Mutating an antibody Fv against a bacterial ferredoxin

The starting design was an antibody Fv modeled against a bacterial ferredoxin, a small iron-sulfur electron carrier. Its binding loops lay across a surface of loops and short helices rich in acidic residues and cysteines.

Target sequence: MTYVIAEPCIGVKDGACIDVCPVDCIYTTPEADQMFINPDECIDCAACEPVCPVAAIFAEDQVPAKWEAFKAKNREFFIGKDLNALKEATRLAPKKLKA

Starting design: VH: QVQLVQSGAEVKKPGSSVKVSCKASGGSFSRSTINWVRQAPGQGLEWMGGIIIYRGHTNYAQKFQGRVTITADKSTSTAYMELSSLRSEDTAVYYCARNDYRRERRGNGMFVWGQGTTVTVSS VL: QSVLTQPPSASGTPGQRVTISCSGSSSNIGRFRVNWYQQLPGTAPKLLIYDNNKRPSGVPDRFSGSKSGTSASLAISGLQSEDEADYYCAALIPKTAGTVFGGGIKLTVL

Here is the predicted structure of the unmutated complex.
């Protein structure tokens, strides 16, 4: 099972989730509208959920029905992407867009 | 064979500090979280804080903020907890506990515990 | 007062099924996963149940966990004398990746 970052993250991108991910599987880019969890790297530790200031993060089986599409949005973000390049883009991306 | 071995018992005077070590073996130390939990005589478990080794991220229970420092040394696979300004109420057994994250055993928990370190604070 | 509330003691007889409770709130148990720890007399705690209902390797299937609303339960079927121990529920703390323990419950096997 994995975790999913849903709509409340859009335009916020706080970054607390990255700080607590023990396997470093949460990514973004300067152009992306939210943070994304790579479902292939996630180890289901739940540490990211309580630290999100906008409560945008859910276990896959607890994603509200209105945000079901975010399951695919998180997975599809990684298609065709180089994870090493994404790590650098994530480091450089602006965070805390709404303080 | 994941194990945690802690440093030995300590007797301390009020106002001093104690630093307890926790040496890990087995698994990937860099892909783990080390927590510190104490237990005063006849009392329950109390979480003090923890460190996510990969990121070097620490968090502390509000009660201990400002008195506790948790560190790790990746080259020796050892975590440390230092508690300052000791009082008699700090007399307890101090445990370290570990989650060594693995794909085949997903989830969160303190899967491995050290043997405990007794710290006695007396004048 | 602990954020997670457990009764101070419980008892049962060999072979009985007992249920140990843990009460929280919508901000902890209502949102986050619950773990259970067993502490035998004079020993370090041991993870008994994680992620509400999962057993680590080596934990017998007579131990089971469940969660409903803001409460969690640990059930022990086929109670044995070696089950006499302290049992702690635990959950994540809001806003941090930290842990809070319940006050613990002493289970006596008569």
């Amino acid at each position: 099972m994995t975790y999913v970052i849903a709509e409340p993250c859009i335009g916020v991108k706080d970054g607390a989730c990255i700080d607590v991910c023990p396997v470093d599987c949460i990514y973004t880019t300067p152009e992306a509208d939210q943070m994304f969890i790579n479902p292939d790297e996630c180890i289901d530790c739940a540490a990211c959920e309580p630290v999100c200031p906008v409560a945008a993060i859910f276990a896959e089986d607890q994603v509200p029905a209105k945000w079901e599409a975010f399951k695919a949005k998180n997975r599809e973000f990684f298609i065709g992407k180089d994870l090493n390049a994404l790590k650098e883009a994530t480091r450089l991306a602006p965070k805390k867009l709404k303080a | 064979q994941v194990q945690l071995v802690q440093s030995g018992a300590e007797v301390k005077k009020p106002g001093s500090s104690v630093k307890v070590s926790c040496k890990a073996s087995g698994g990937s130390f860099s892909r783990s979280t080390i927590n510190w939990v104490r237990q005063a005589p006849g009392q329950g478990l109390e979480w003090m804080g923890g460190i996510i080794i990969y990121r070097g991220h620490t968090n502390y229970a509000q009660k201990f903020q400002g008195r506790v420092t948790i560190t790790a040394d990746k080259s020796t696979s050892t975590a440390y907890m230092e508690l300052s300004s000791l009082r008699s109420e700090d007399t307890a057994v101090y445990y370290c506990a570990r989650n060594d994250y693995r794909r085949e055993r997903r989830g969160n928990g303190m899967f491995v515990w050290g043997q405990g370190t007794t710290v006695t604070v007396s004048s | 007062q602990s954020v997670l509330t457990q009764p101070p003691s419980a008892s049962g007889t060999p072979g009985q099924r007992v249920t140990i409770s843990c009460s929280g709130s919508s901000s902890n148990i209502g949102r986050f996963r619950v773990n259970w720890y067993q502490q035998l007399p004079g020993t370090a705690p041991k993870l008994l149940i994680y992620d509400n209902n999962k057993r680590p390797s080596g934990v017998p299937d007579r131990f089971s966990g469940s969660k409903s609303g803001t409460s969690a339960s640990l059930a022990i079927s086929g109670l044995q004398s070696e089950d006499e121990a302290d049992y702690y529920c635990a959950a994540l703390i809001p806003k941090t990746a930290g842990t809070v323990f319940g006050g613990g419950i002493k289970l006596t096997v008569l």

Residues are numbered sequentially along each chain, and those marked heavy-chain or light-chain belong to the antibody. All structures and outcomes came from computation, not from experiment.

CDR-H2 sat over target Ile18 to Asp24, while CDR-H3 followed target Asp40 to Cys45. Heavy-chain Tyr101 spanned the two stretches, resting on target Pro22, Ile43 and Cys45. The light chain covered target Tyr3 and the region from Asp44 to Pro50. This design served as the first lead.

Trial 1. Heavy-chain Arg103→Lys was combined with light-chain Pro94→Lys and Thr99→Gly. The arginine had hydrogen-bonded to the backbone of target Asp40, the proline had grazed target Pro50, and the threonine had made no lasting contact. Modeling suggested looser binding than in the current lead. No reliable pose emerged, and the loss could not be assigned to any one mutation.

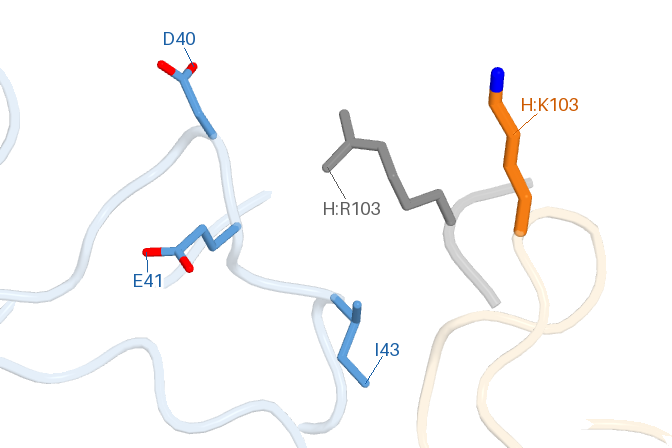
Heavy-chain Arg103→Lys, with the old side chain in gray, the new one in orange, and target Asp40, Glu41 and Ile43 in blue. These views use one predicted model apiece and draw its polar contacts as dashes; the text counts only contacts that most of the models share.

Trial 2. Heavy-chain Arg102→Thr replaced a CDR-H3 residue that had only brushed target Ile43. This sequence was predicted to bind more loosely, and its placement was uncertain. So faint a contact hardly explained the result, although removing a positive charge may have reduced attraction to the acidic target.

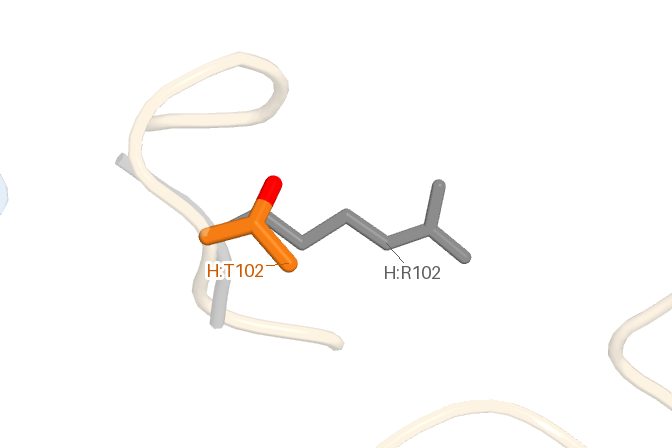
Heavy-chain Arg102→Thr, with no target residue near enough to be drawn.

Trial 3. Heavy-chain Arg103→Glu, Arg106→Lys and Gly107→Ala were made together in CDR-H3. The first arginine had bonded to the backbone of target Asp40, the second had lain against target Ile43 and Asp44, and the glycine had formed backbone-to-backbone hydrogen bonds with that same pair. The modeled association deteriorated, leaving no dependable pose. A glutamate near target acids may have been repelled, but its effect was not isolated.

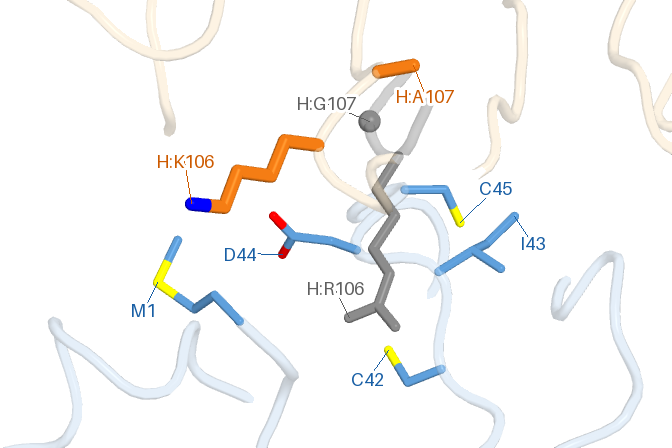
Heavy-chain Arg106→Lys and Gly107→Ala beside target Met1 and Cys42 to Cys45.

Trial 4. Heavy-chain Arg55→Val changed a CDR-H2 residue that had touched target Ile18 and formed a salt bridge with target Asp24. The calculation pointed to much looser binding than in the current lead. New contacts could not be established, but a short, neutral valine cannot form a salt bridge, so lost charge and reach were the likely causes.

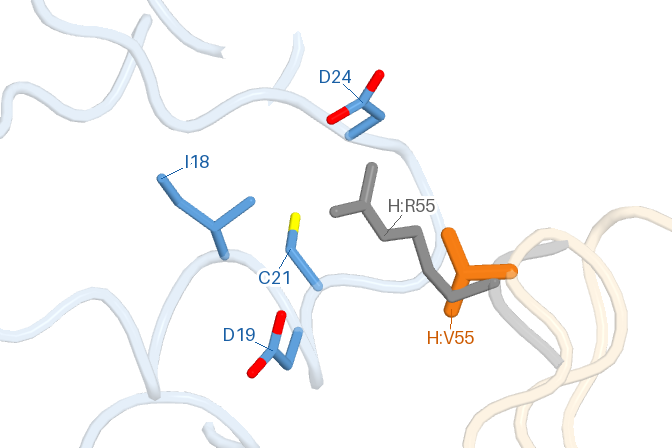
Heavy-chain Arg55→Val, overlaid on the lead's pose, near target Ile18, Asp19, Cys21 and Asp24.

Trial 5. Heavy-chain Ile52→Met accompanied light-chain Arg31→His and Ile93→Phe. The heavy-chain isoleucine had rested on target Val20 and Pro22. In the light chain, the arginine had skimmed target Glu49, Ala55 and Gln62, and the isoleucine target Pro50. The variant was predicted to bind far more loosely and could not be placed reliably. Methionine may have fitted the hydrophobic patch less well, though either light-chain mutation could have been responsible.

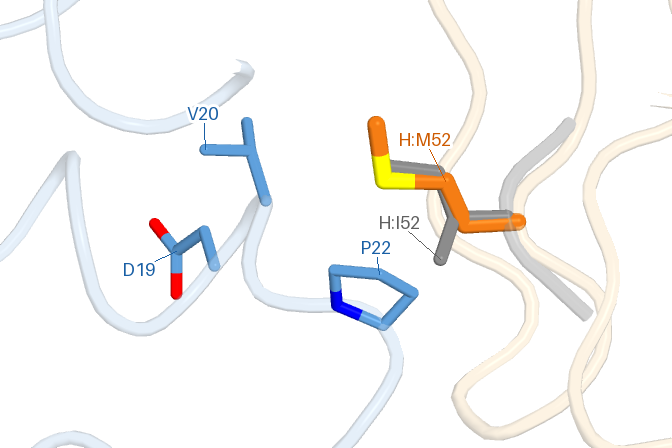
Heavy-chain Ile52→Met, overlaid on the lead's pose, near target Asp19, Val20 and Pro22.

Trial 6. Heavy-chain Arg102→Ser put a small polar residue where arginine had grazed target Ile43. The computed association worsened, and the pose was unresolved. Since serine and threonine both fell short, the loss of arginine seemed a likelier cause than the shape of its replacement.

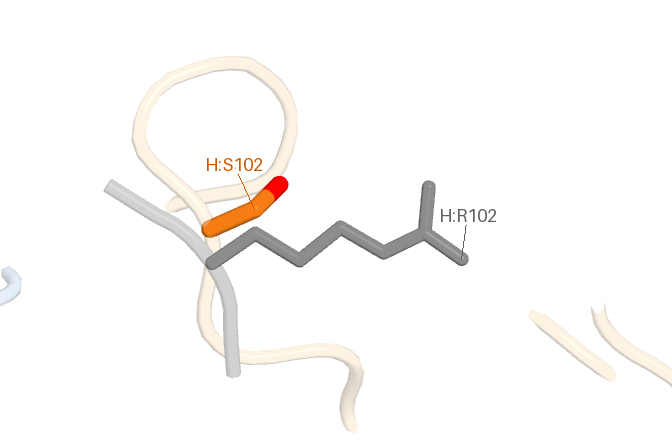
Heavy-chain Arg102→Ser, with no target residue within drawing distance.

Trial 7. Heavy-chain His57→Arg altered a CDR-H2 residue that had leaned on target Asp19 and Val20. The model suggested weaker binding than in the current lead and gave no trustworthy contacts. Even beside an aspartate, a compact ring may have suited this site better than a long, charged side chain.

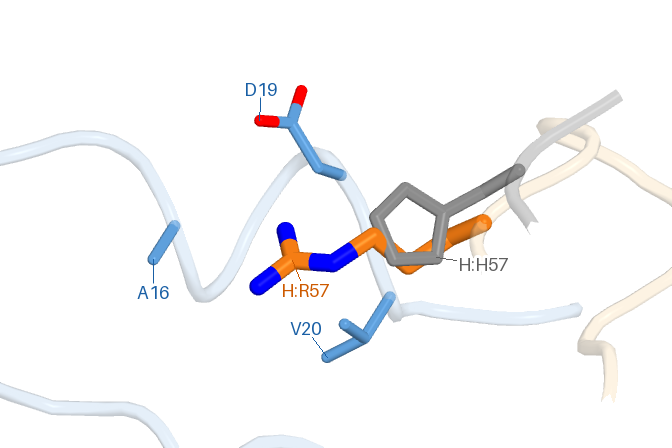
Heavy-chain His57→Arg beside target Ala16, Asp19 and Val20.

Trial 8. Heavy-chain Gly107→Tyr added a ring where the CDR-H3 backbone had paired with that of target Ile43 and Asp44. This sequence was expected to bind more loosely. Its pose was uncertain, but glycine, being flexible and lacking a side chain, had probably let the two backbones approach closely.

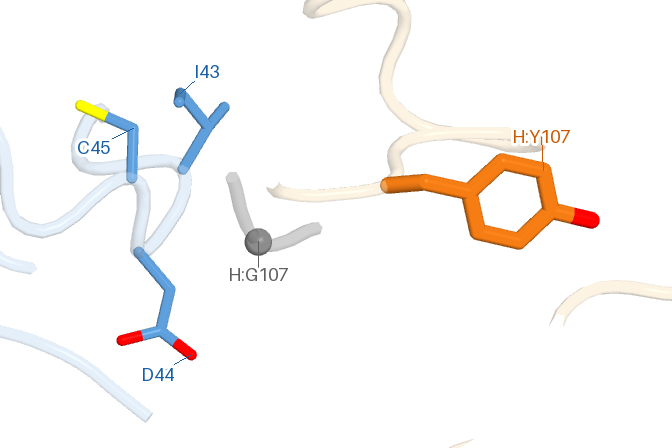
Heavy-chain Gly107→Tyr, overlaid on the lead's pose, near target Ile43, Asp44 and Cys45.

Trial 9. Heavy-chain Asn108→Leu replaced a CDR-H3 residue that had touched target Cys45 and hydrogen-bonded to its backbone. The predicted association deteriorated sharply, with no clear pose. Leucine is similar in size but has no amide, which suggested that polarity mattered, either at the target or within the loop.

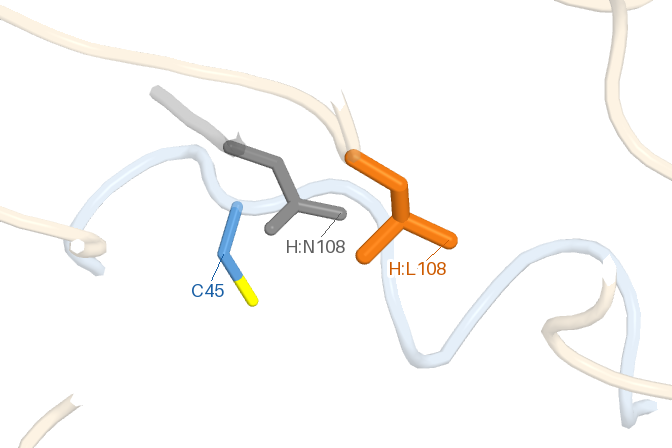
Heavy-chain Asn108→Leu beside target Cys45.

Trial 10. Heavy-chain Tyr54→Phe and Gly107→Arg were joined by light-chain Thr96→Ser. The tyrosine had contacted and hydrogen-bonded to target Asp24, the glycine had paired with target Ile43 and Asp44, and the threonine had brushed target Pro50 and Val51. Modeling indicated much looser binding, so the starting design remained the current lead. No pose was dependable. Loss of the tyrosine hydroxyl and crowding at the glycine site were both plausible causes, but could not be separated.

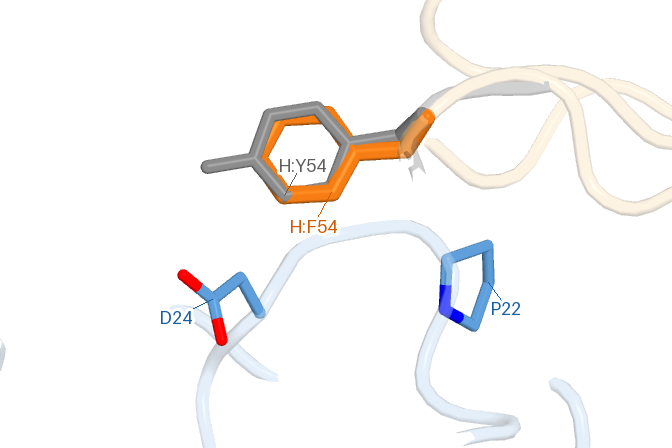
Heavy-chain Tyr54→Phe, overlaid on the lead's pose, near target Pro22 and Asp24.

Trial 11. Light-chain Phe32→Tyr added a hydroxyl to a CDR-L1 ring that had lain against target Glu49 and Pro50. This sequence was predicted to bind more tightly and became the current lead. Tyrosine touched the same residues, so the contacts did not explain the gain, although a more polar ring may have suited the neighboring glutamate.

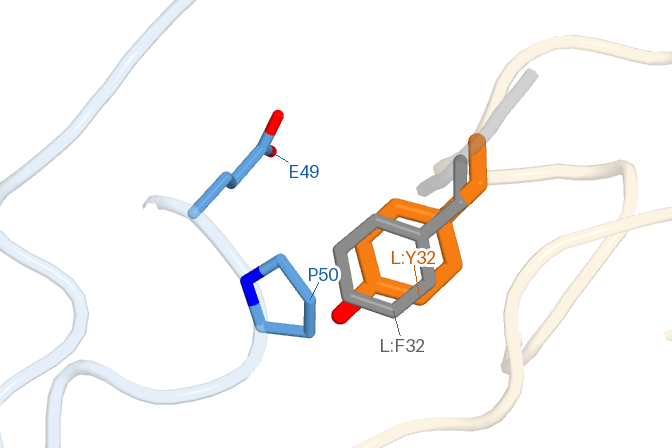
Light-chain Phe32→Tyr beside target Glu49 and Pro50.

Trial 12. Heavy-chain Arg106→Lys was combined with light-chain Tyr32→Arg and Pro94→Phe. In the current lead, the arginine had touched target Ile43 and bonded to the backbone of target Cys42, the tyrosine had covered target Glu49 and Pro50, and the proline had grazed the latter. The modeled association improved greatly, and all three mutations were carried forward. Light-chain Arg32 now met target Ala46 and formed a salt bridge with target Glu49, against which light-chain Phe94 also settled. Heavy-chain Lys106 stayed on target Ile43, and light-chain Arg31 gained a backbone hydrogen bond to target Gln62. Meanwhile, heavy-chain Asn108 lost its packing against target Cys45, and light-chain Arg33 left target Tyr3. Charge pairing and packing around the glutamate probably helped, though this trial could not apportion the credit.

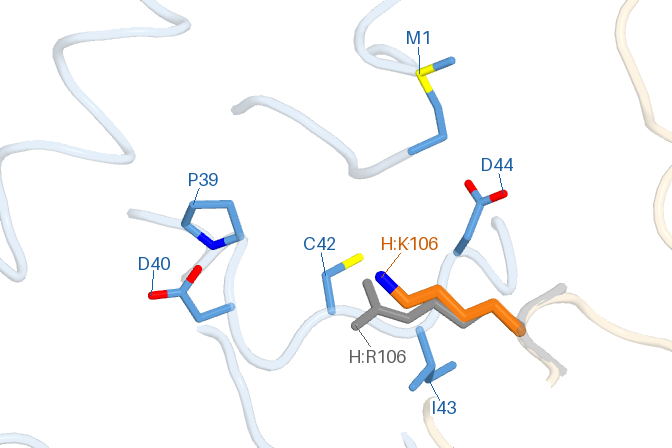
Heavy-chain Arg106→Lys among target Met1, Pro39, Asp40 and Cys42 to Asp44.

Trial 13. Heavy-chain Lys106→Arg reversed one of those mutations, at a residue resting on target Ile43. The modeled complex suggested looser binding than in the current lead, so lysine stayed. Arginine kept that contact and bonded to the backbones of target Met1 and Cys42, but heavy-chain Arg103 lost its bond to target Asp40. The bulkier group may have shifted the loop at a cost that its own hydrogen bonds did not repay.

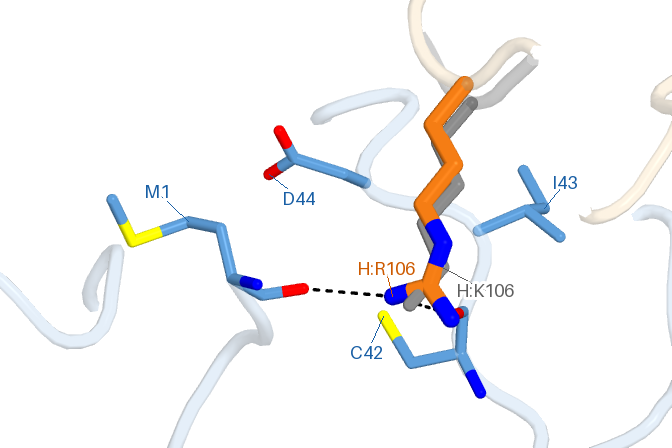
Heavy-chain Lys106→Arg beside target Met1, Cys42, Ile43 and Asp44.

Trial 14. Heavy-chain Arg102→Thr was tried in the current lead, where the arginine had no persistent target contact. The sequence was predicted to bind more loosely and was set aside. Threonine brushed target Ile43, while heavy-chain Asn108 gained packing against target Cys45 and a hydrogen bond to its backbone. These contacts did not explain the loss, which again hinted at a role for arginine in long-range attraction or loop shape.

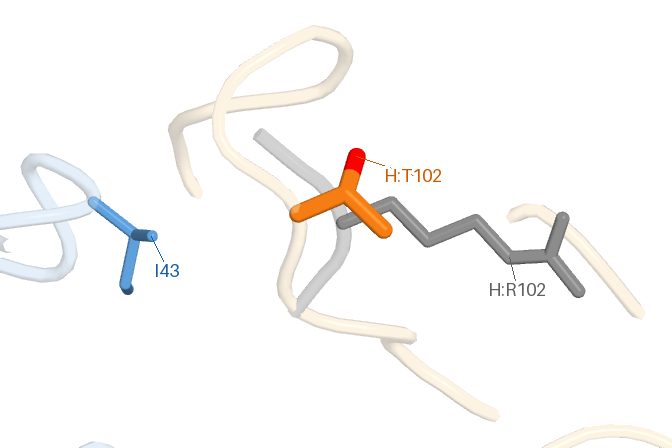
Heavy-chain Arg102→Thr beside target Ile43.

Trial 15. Heavy-chain Tyr54→Arg replaced the CDR-H2 ring that had touched and hydrogen-bonded to target Asp24. The predicted association improved, and the mutation was kept. Arginine lay against that aspartate, formed a salt bridge with it, and bonded to the backbones of target Ile18 and Cys21. Heavy-chain Arg55 gave up its bonds to target Ile18 and Asp24 and paired with target Asp19 instead. The gain probably arose because each aspartate now had its own positive partner.

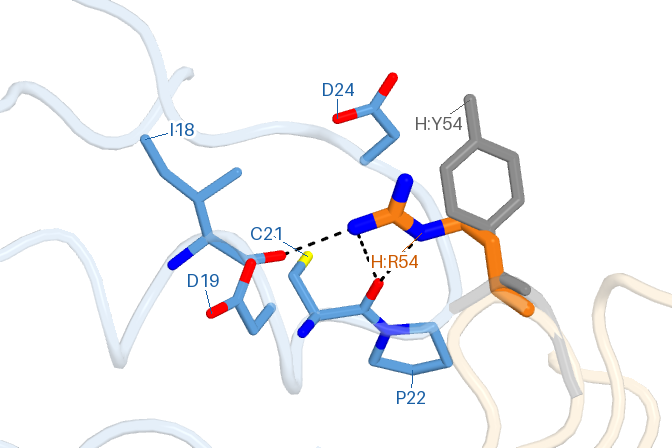
Heavy-chain Tyr54→Arg among target Ile18, Asp19, Cys21, Pro22 and Asp24.

The design from trial 15 ranked best overall, with a confidently modeled interface and predicted binding far better than that of the start. It carried heavy-chain Tyr54→Arg and Arg106→Lys, and light-chain Phe32→Arg and Pro94→Phe.

Final design: VH: QVQLVQSGAEVKKPGSSVKVSCKASGGSFSRSTINWVRQAPGQGLEWMGGIIIRRGHTNYAQKFQGRVTITADKSTSTAYMELSSLRSEDTAVYYCARNDYRRERKGNGMFVWGQGTTVTVSS VL: QSVLTQPPSASGTPGQRVTISCSGSSSNIGRRRVNWYQQLPGTAPKLLIYDNNKRPSGVPDRFSGSKSGTSASLAISGLQSEDEADYYCAALIFKTAGTVFGGGIKLTVL

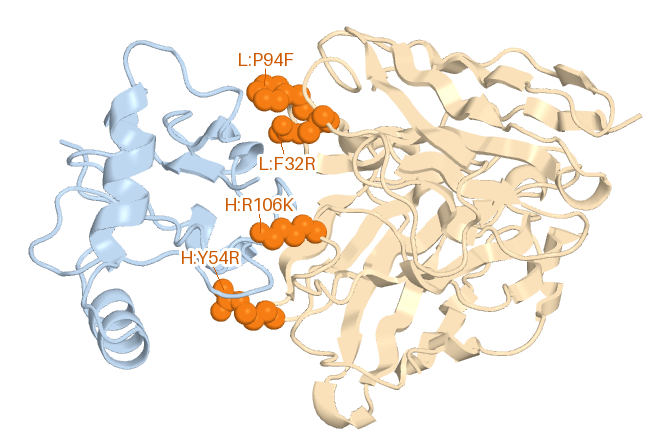
The final complex, with the target in pale blue, the antibody in pale orange, and side chains that differ from the start as orange spheres.

Against this ferredoxin, the predictions favored positive side chains placed to meet particular acids: heavy-chain Arg54 and Arg55 at target Asp24 and Asp19, and light-chain Arg32 at target Glu49, the last tested only alongside light-chain Phe94. Light-chain Arg31 and Arg33 added salt bridges to target Glu49 and Asp44. Between these charged sites, heavy-chain Ile52 and Tyr101 supplied hydrophobic packing over target Val20, Pro22 and Ile43. In CDR-H3, the predictions preferred arginine at 102, lysine over arginine at 106, glycine at 107 for backbone pairing, and a polar asparagine at 108. The heavy-chain changes they disfavored were small neutral residues at 55 or 102, bulk at 107, leucine at 108 and arginine at 57, where added positive charge was no substitute for histidine.